Side-chain changes in a nanobody against a bacterial DUF192 protein

The starting design was a 125-residue nanobody, set against the strands and neighbouring loops of a bacterial DUF192 domain-containing protein. All structures and binding effects described here came from computation, and none from measurement.

Target: MRMARAVHLKTGEVFADQVGVATTFYQRTRGLLGRSAVKNGEGLYIPRCKSIHTFFMRFPIDILFLDKDHGVTRMIPCLVPFRIAVGPWPTCSVLELQCGTLGEGRFDMGDTISFLP

Starting design: QVQLVESGGGSVQAGGSLRLSCAASGKTFDIYAYGWFRQAPGKEREGVAALIVSSGSTYYADSVKGRFTVSLDNAKNTVYLQMNSLKPEDTALYYCAAVNLDDVDDKPLGGFKYWGQGTQVTVSA

Computed backbone of the complex, before any changes:
């Protein structure tokens, strides 16, 4: 799986340095399912995705819904298992992160996320 | 405004099979997903299987994968759980649950809101 670093463009901060890029049908469908944890700095970027569910997840996760320019359209801190969430228009991708990565006040709506190799 | 009624529970020897049914009534056309959950005495309730209505996609707990099958008869609004190769550790009260589309808003708050009364499954060694 190709890996990337997620950067909060406004601050220059690398807030997740081991972000998997889910490009295959299997990777996009499986997501983080089957894992026992998401480590600090880990994440999963799912392109062409407007909604997610946490059915059978074993831990909560932080979610960023992103538009085509990777601007934040919705933030969901610590989404618990067995939930569904839908990104508002114009969401077209999702970034899943360790619960707690979003923090209190760390990100604002519309902030741009940059992905670097 | 969705009512769920489970049936089909009972006692069976290890290696046996049971089929649980869950009849849904009320405003069923908006249901996003059905789920099966179970709770053994002294343990927390755990998810067993789920089915997304629009796609037919199914999901299973690792402990039951390959042995249990969830299915939906949409014309009858009835969800089934076929349980094969049953083990004593499958003994539990089994619940049917549903999540409705109108429970999803601008916040991430779609969860299993409607629950049945439960049906007991007992698997003896």
């Amino acid at each position: 799986m190709r890996m990337a670093r997620a950067v909060h463009l406004k601050t220059g901060e690398v807030f997740a340095d081991q972000v998997g890029v889910a490009t295959t049908f299997y990777q996009r469908t499986r997501g983080l399912l089957g894992r026992s944890a998401v480590k600090n700095g880990e994440g999963l970027y799912i392109p062409r995705c407007k909604s997610i569910h946490t059915f059978f997840m074993r831990f909560p996760i932080d979610i960023l819904f992103l538009d085509k320019d990777h601007g934040v359209t919705r933030m969901i801190p610590c989404l618990v298992p067995f939930r569904i969430a839908v990104g508002p228009w114009p969401t077209c991708s999702v970034l899943e992160l360790q619960c707690g990565t979003l923090g209190e006040g760390r990100f604002d709506m519309g902030d741009t996320i940059s992905f670097l190799p | 405004q969705v009512q769920l009624v489970e049936s089909g529970g009972g006692s069976v020897q290890a290696g046996g099979s049971l089929r649980l049914s869950c009849a849904a009534s009320g405003k069923t056309f908006d249901i996003y997903a059905y789920g099966w959950f179970r709770q053994a005495p002294g343990k927390e309730r755990e998810g067993v299987a789920a089915l997304i209505v629009s796609s037919g996609s199914t999901y299973y707990a690792d402990s039951v994968k390959g042995r249990f099958t969830v299915s939906l008869d949409n014309a009858k609004n009835t969800v089934y759980l076929q349980m094969n190769s049953l083990k004593p550790e499958d003994t539990a009260l089994y619940y049917c649950a549903a999540v409705n589309l109108d429970d999803v808003d601008d916040k991430p708050l779609g969860g299993f809101k409607y629950w049945g009364q439960g049906t007991q499954v007992t698997v003896s060694a």

Numbering is sequential along each chain, not by an antibody scheme. The binder's A33 (CDR1), A50 and I52 (CDR2) and F112 (CDR3) gathered around target F55, while its A50, Y59 and A61 met target F56. Binder Y32 and V104 lay against target I84, with which G110 formed a backbone-to-backbone hydrogen bond. From the framework, F37 touched target F82 and D62 made a salt bridge with target R58.

The first step changed G to T at position 111 in CDR3, where glycine only grazed target F82 and R83. With this change, the model suggested, the binder might well bind the target more avidly. Threonine rested against R83, probably adding contact while steadying a flexible stretch of loop. This design became the running best.

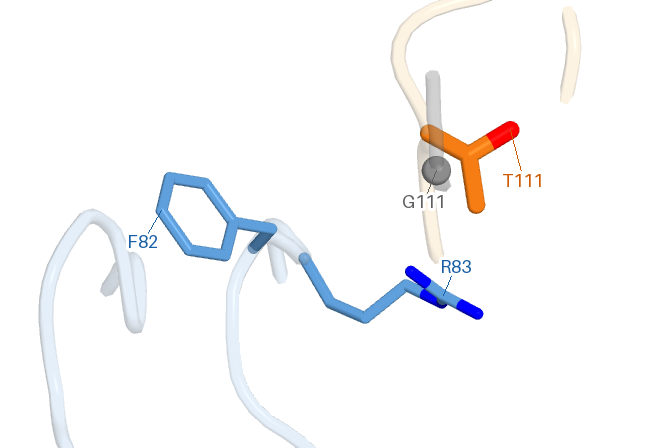
G to T at position 111 near target F82 and R83, with the old side chain gray, the new one orange and target residues blue. In every panel, a dashed line is a polar contact in that particular model; the text counts only contacts that most of the models share.

Next came Y to F at position 59 in CDR2. The tyrosine touched target L33, H53 and F56 and hydrogen-bonded to H53 and the backbone of T29. With phenylalanine, the binder was expected to bind about as tightly, and the change was set aside. The ring kept its neighbours but lost the hydrogen bonds, suggesting that the hydroxyl contributed little on balance.

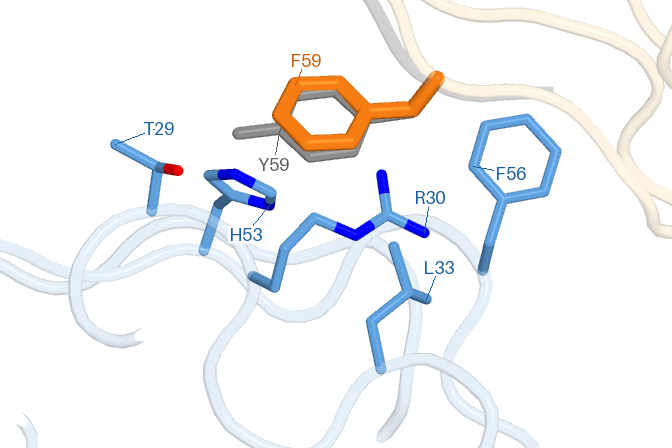
Y to F at position 59, with target T29, R30, L33, H53 and F56.

The same tyrosine was then replaced differently, Y to I at position 59. Predicted binding stayed level, so tyrosine remained. Isoleucine still reached target L33, H53 and F56, which implied that a nonpolar side chain could serve here without being aromatic.

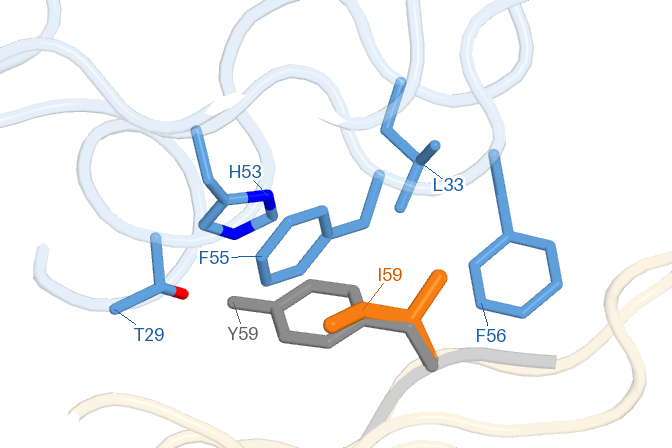
Y to I at position 59, with target T29, L33, H53, F55 and F56.

The following step changed T to P at position 111, removing the threonine beside target R83. The modelled complex was likely looser than with the running best, and threonine stayed. The binder could not be placed reliably. Proline restricts the backbone and cannot donate a hydrogen bond, either of which may have suited this loop poorly.

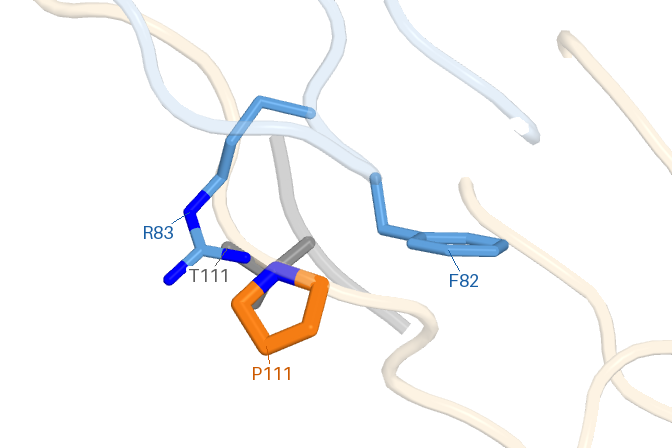
T to P at position 111, with target F82 and R83.

In CDR1, A to G at position 33 removed a methyl group that touched target F55. Following this change, the complex showed impaired binding in the prediction, and alanine was retained. With no dependable arrangement to inspect, the cause was uncertain, though glycine may have made the local backbone too flexible.

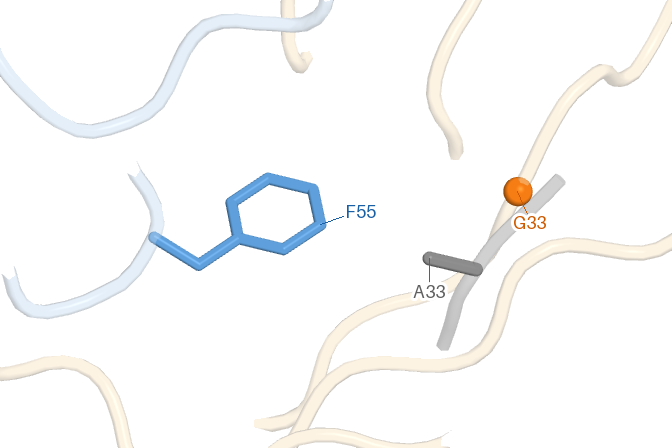
A to G at position 33, with target F55.

One step paired D to L at position 105 with L to Q at position 109, both in CDR3. The aspartate had no steady target contact, while the leucine touched target I76 and A85. With both changes, the binder might well bind just as before, by the model's estimate, and neither was kept. L105 reached target V86, Q109 met target L79, and T111 gained a hydrogen bond to the target's F82 backbone. Binder A50 lost target F56 and binder P108 lost target R74, so gains and losses may have cancelled.

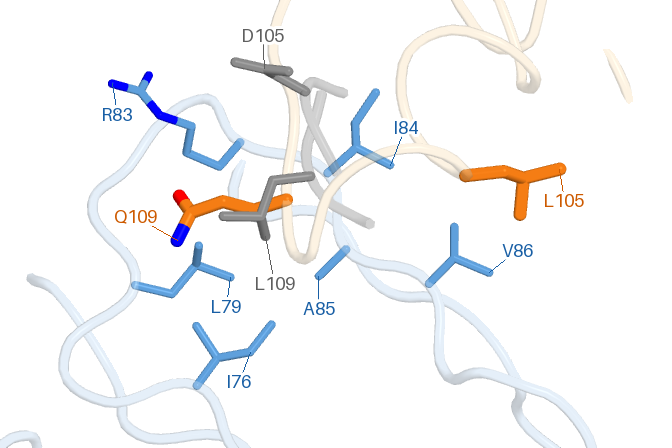
D to L at position 105 and L to Q at position 109, with target I76, L79, R83, I84, A85 and V86.

A single change, L to A at position 109, shortened that same leucine beside target I76 and A85. The binder was expected to bind about as tightly, and leucine stayed. Alanine only brushed target L79, R83 and I84, while the T111 bond to F82 appeared again and P108 again left R74. The leucine's contacts seemed dispensable.

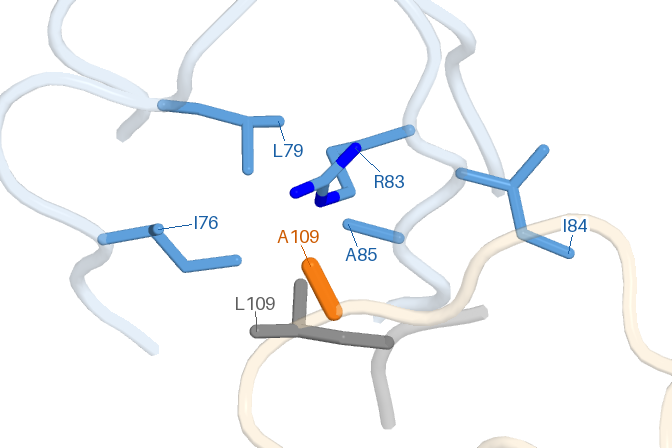
L to A at position 109, with target I76, L79, R83, I84 and A85.

Another step replaced that leucine by L to W at position 109. Predicted binding rose, and this became the running best. Tryptophan lay against target L79 and R83, and binder P108 moved from target R74 to I76. A50 lost target F56, and T111 bonded to the F82 backbone. Since that bond had also formed in the two neutral steps, the likelier source of the gain was the broad indole ring, well suited to lying along leucine and arginine side chains.

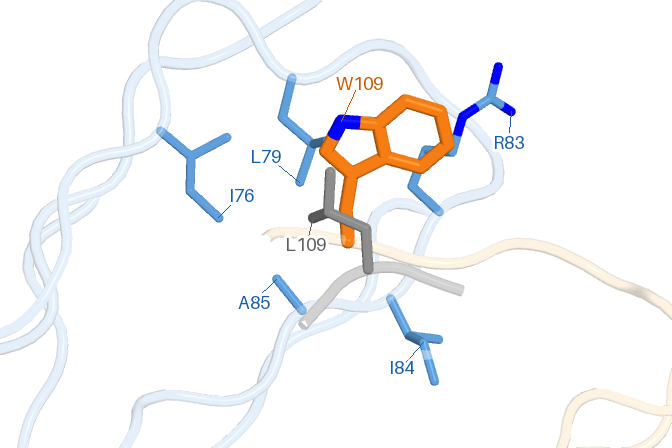
L to W at position 109, with target I76, L79, R83, I84 and A85.

Then Y to G at position 32 was combined with I to F at position 52. The binder's tyrosine had touched target I84, and its isoleucine target H53 and F55. The modelled complex was likely far looser than with the running best, and both changes were dropped. No trustworthy binding geometry emerged. Losing one ring may have left a gap, or adding the other may have caused crowding.

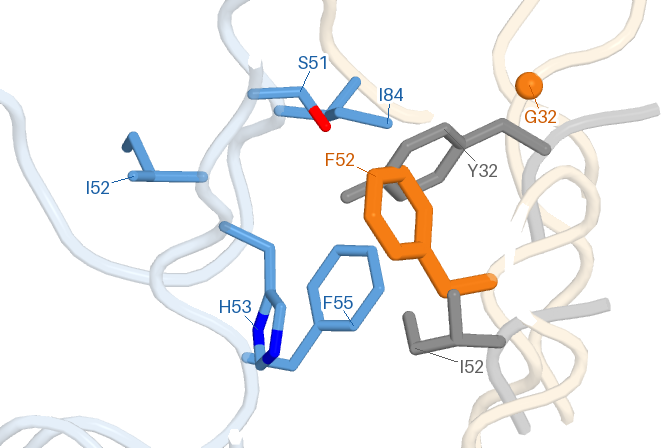
Y to G at position 32 and I to F at position 52, with the target's S51, I52, H53, F55 and I84.

In CDR3, V to Y at position 99 came with T to V at position 111. The valine touched target I84, and the threonine met target R83 and bonded to the F82 backbone. Following these changes, the complex showed severely impaired binding in the prediction, and neither was kept. The binder's placement was uncertain. Tyrosine may have been too bulky, or the threonine hydroxyl may have been missed, and the two effects could not be separated.

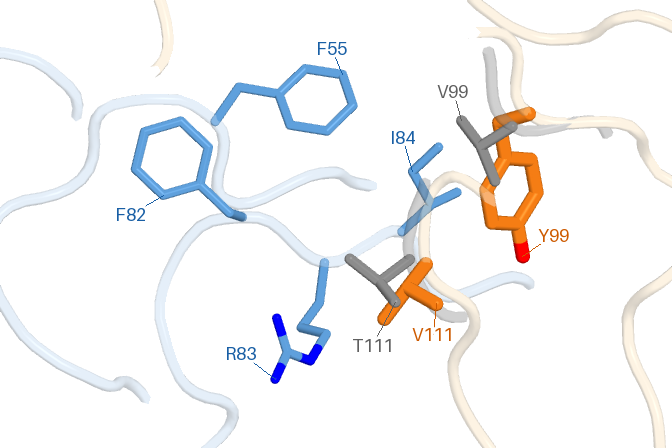
V to Y at position 99 and T to V at position 111, with target F55, F82, R83 and I84.

The next step changed P to V at position 108, where the CDR3 proline touched target I76. With valine, the model suggested, the binder might well bind less avidly, so proline stayed. Valine kept I76 and also reached target R74, so the contacts did not explain the decline.

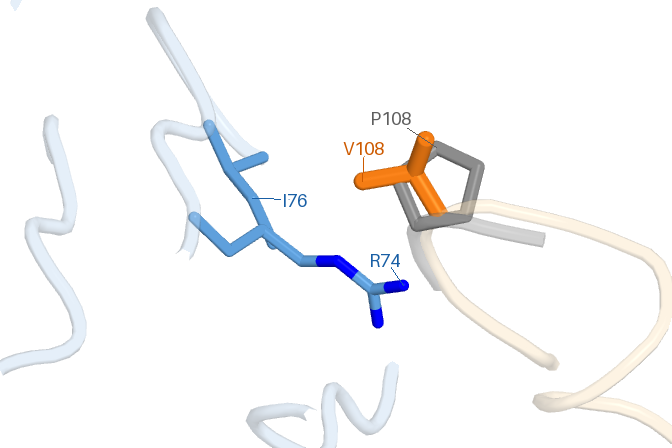
P to V at position 108, with target R74 and I76.

T to P at position 111 was then tried with W109 present and the threonine both touching target R83 and bonded to the F82 backbone. The binder was expected to bind much less tightly, and threonine was retained. Again no reliable complex was modelled. The larger penalty was consistent with proline now also removing a hydrogen bond.

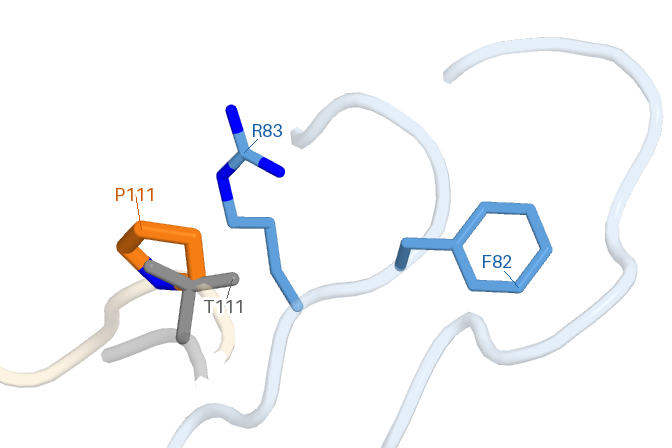
T to P at position 111, with target F82 and R83.

A further step joined A to V at position 50 with G to A at position 110. The alanine touched target F55, and the glycine held the backbone bond to target I84. Computed binding rose, and the pair entered the running best. V50 reached both F55 and F56, while A110 kept the backbone bond and added nonpolar contact with I84. Binder P108 regained target R74, and W109 reached target A85. The slightly larger side chains probably filled spare room, though neither could be credited alone.

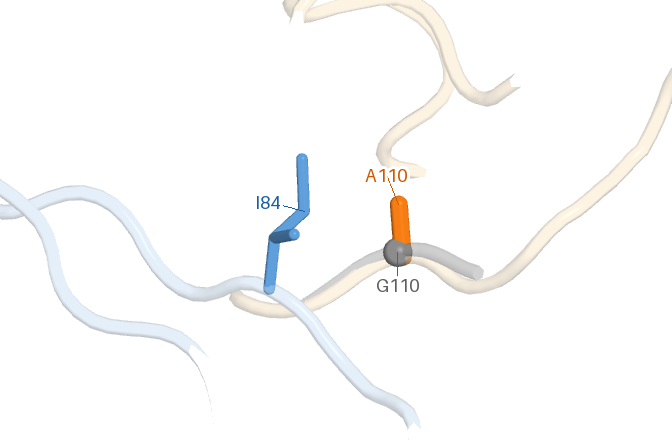
G to A at position 110, with target I84.

P to S at position 108 replaced a proline that now touched both target R74 and I76. The modelled complex was likely no different from the running best, and proline stayed. Serine kept both neighbours, although A110 lost its nonpolar contact with target I84. Proline's rigidity thus seemed unnecessary, at least in this design.

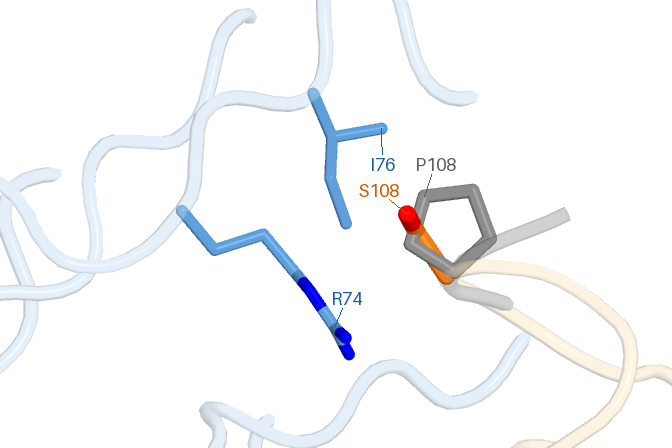
P to S at position 108, with target R74 and I76.

In CDR2, I to T at position 52 altered a side chain resting on target F55. Following this change, the complex showed essentially unchanged binding in the prediction, and isoleucine remained. Threonine still met F55, perhaps because it shares isoleucine's branched shape.

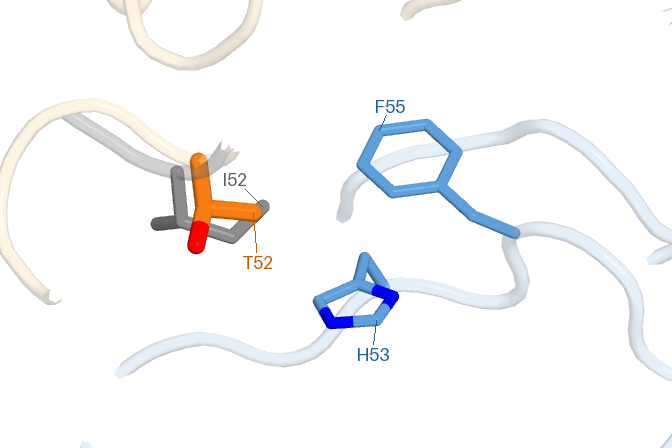
I to T at position 52, with target H53 and F55.

Y to V at position 59 shortened the residue that touched target L33, H53 and F56 and hydrogen-bonded to H53. With valine, the binder might well bind just as before, according to the model, and the change was not kept. Valine lost H53 but retained L33 and F56, suggesting that these nonpolar contacts sufficed.

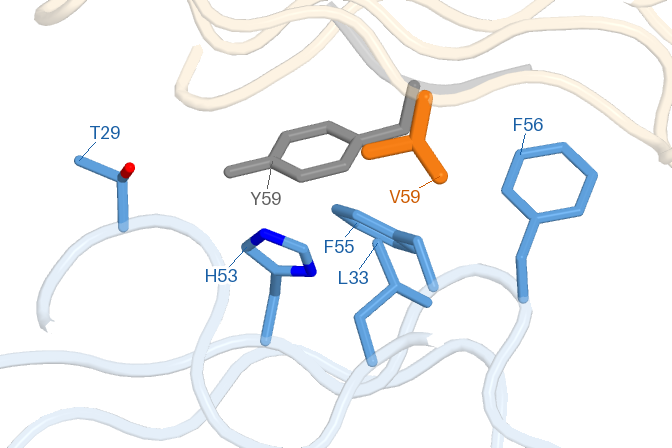
Y to V at position 59, with target T29, L33, H53, F55 and F56.

Y to S at position 32 was then paired with F to N at position 112. Both rings touched target F55, and the tyrosine also met I84. With these changes, the binder was expected to bind far less tightly, and both were discarded. The model found no convincing placement. Small polar groups were probably poor partners for this hydrophobic patch, though the share of each change was unknown.

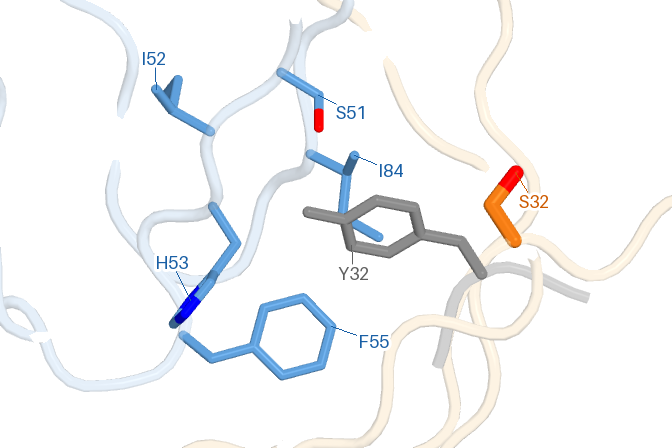
Y to S at position 32, with the target's S51, I52, H53, F55 and I84.

Another step combined Y to F at position 59 with V to I at position 99. The tyrosine still lay against target L33, H53 and F56 and bonded to H53, and the valine touched target I84. Predicted binding rose, and both changes were carried forward. F59 kept its neighbours without the hydrogen bond, and I99 spanned target F55 and I84, while binder A33 lost F55. Because F59 alone had been neutral in an earlier design, isoleucine's extra reach was the likelier cause, although it was never tried alone.

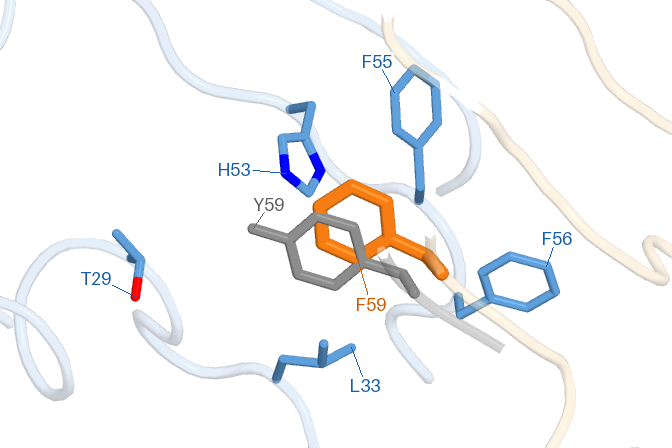
Y to F at position 59, with target T29, L33, H53, F55 and F56.

That design was the best overall, carrying V50, F59, I99, W109, A110 and T111. It was predicted to bind far better than the start, with moderate confidence in the modelled interface.

Final design: QVQLVESGGGSVQAGGSLRLSCAASGKTFDIYAYGWFRQAPGKEREGVAVLIVSSGSTFYADSVKGRFTVSLDNAKNTVYLQMNSLKPEDTALYYCAAINLDDVDDKPWATFKYWGQGTQVTVSA

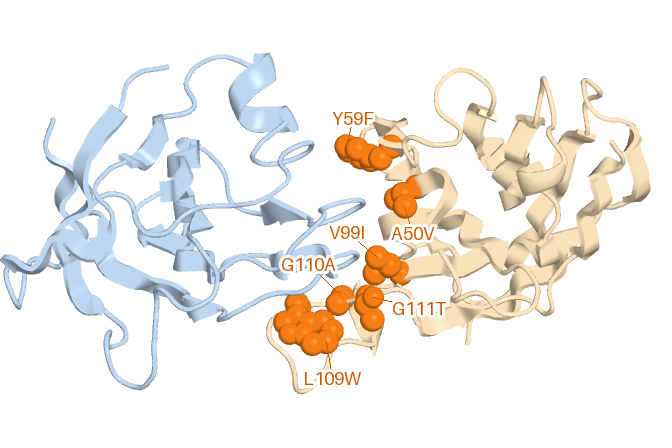
The whole final complex, with the target pale blue, the binder pale orange and side chains that differ from the start as orange spheres.

The predictions favored close nonpolar cover of target F55, F56 and I84, supplied by the binder's aromatic Y32 and F112 and compact V50, I52 and I99. They also favored a CDR3 running along target residues 82 to 84, with a large aromatic at 109 against L79 and R83, a small residue at 110 preserving the backbone bond to I84, and threonine at 111, which ended up hydrogen-bonded to both R83 and the F82 backbone. Framework F37 and D62 met target F82 and R58 in both the starting and final designs but were never varied. Binder position 59 accepted several nonpolar side chains, 52 accepted threonine, and 108 accepted serine.

The predictions disfavored proline at 111, glycine at 33 and valine at 108. The paired changes that stripped the ring from binder position 32, or put tyrosine at 99 with valine at 111, were also ones to avoid, although the responsible member of each pair remained unknown.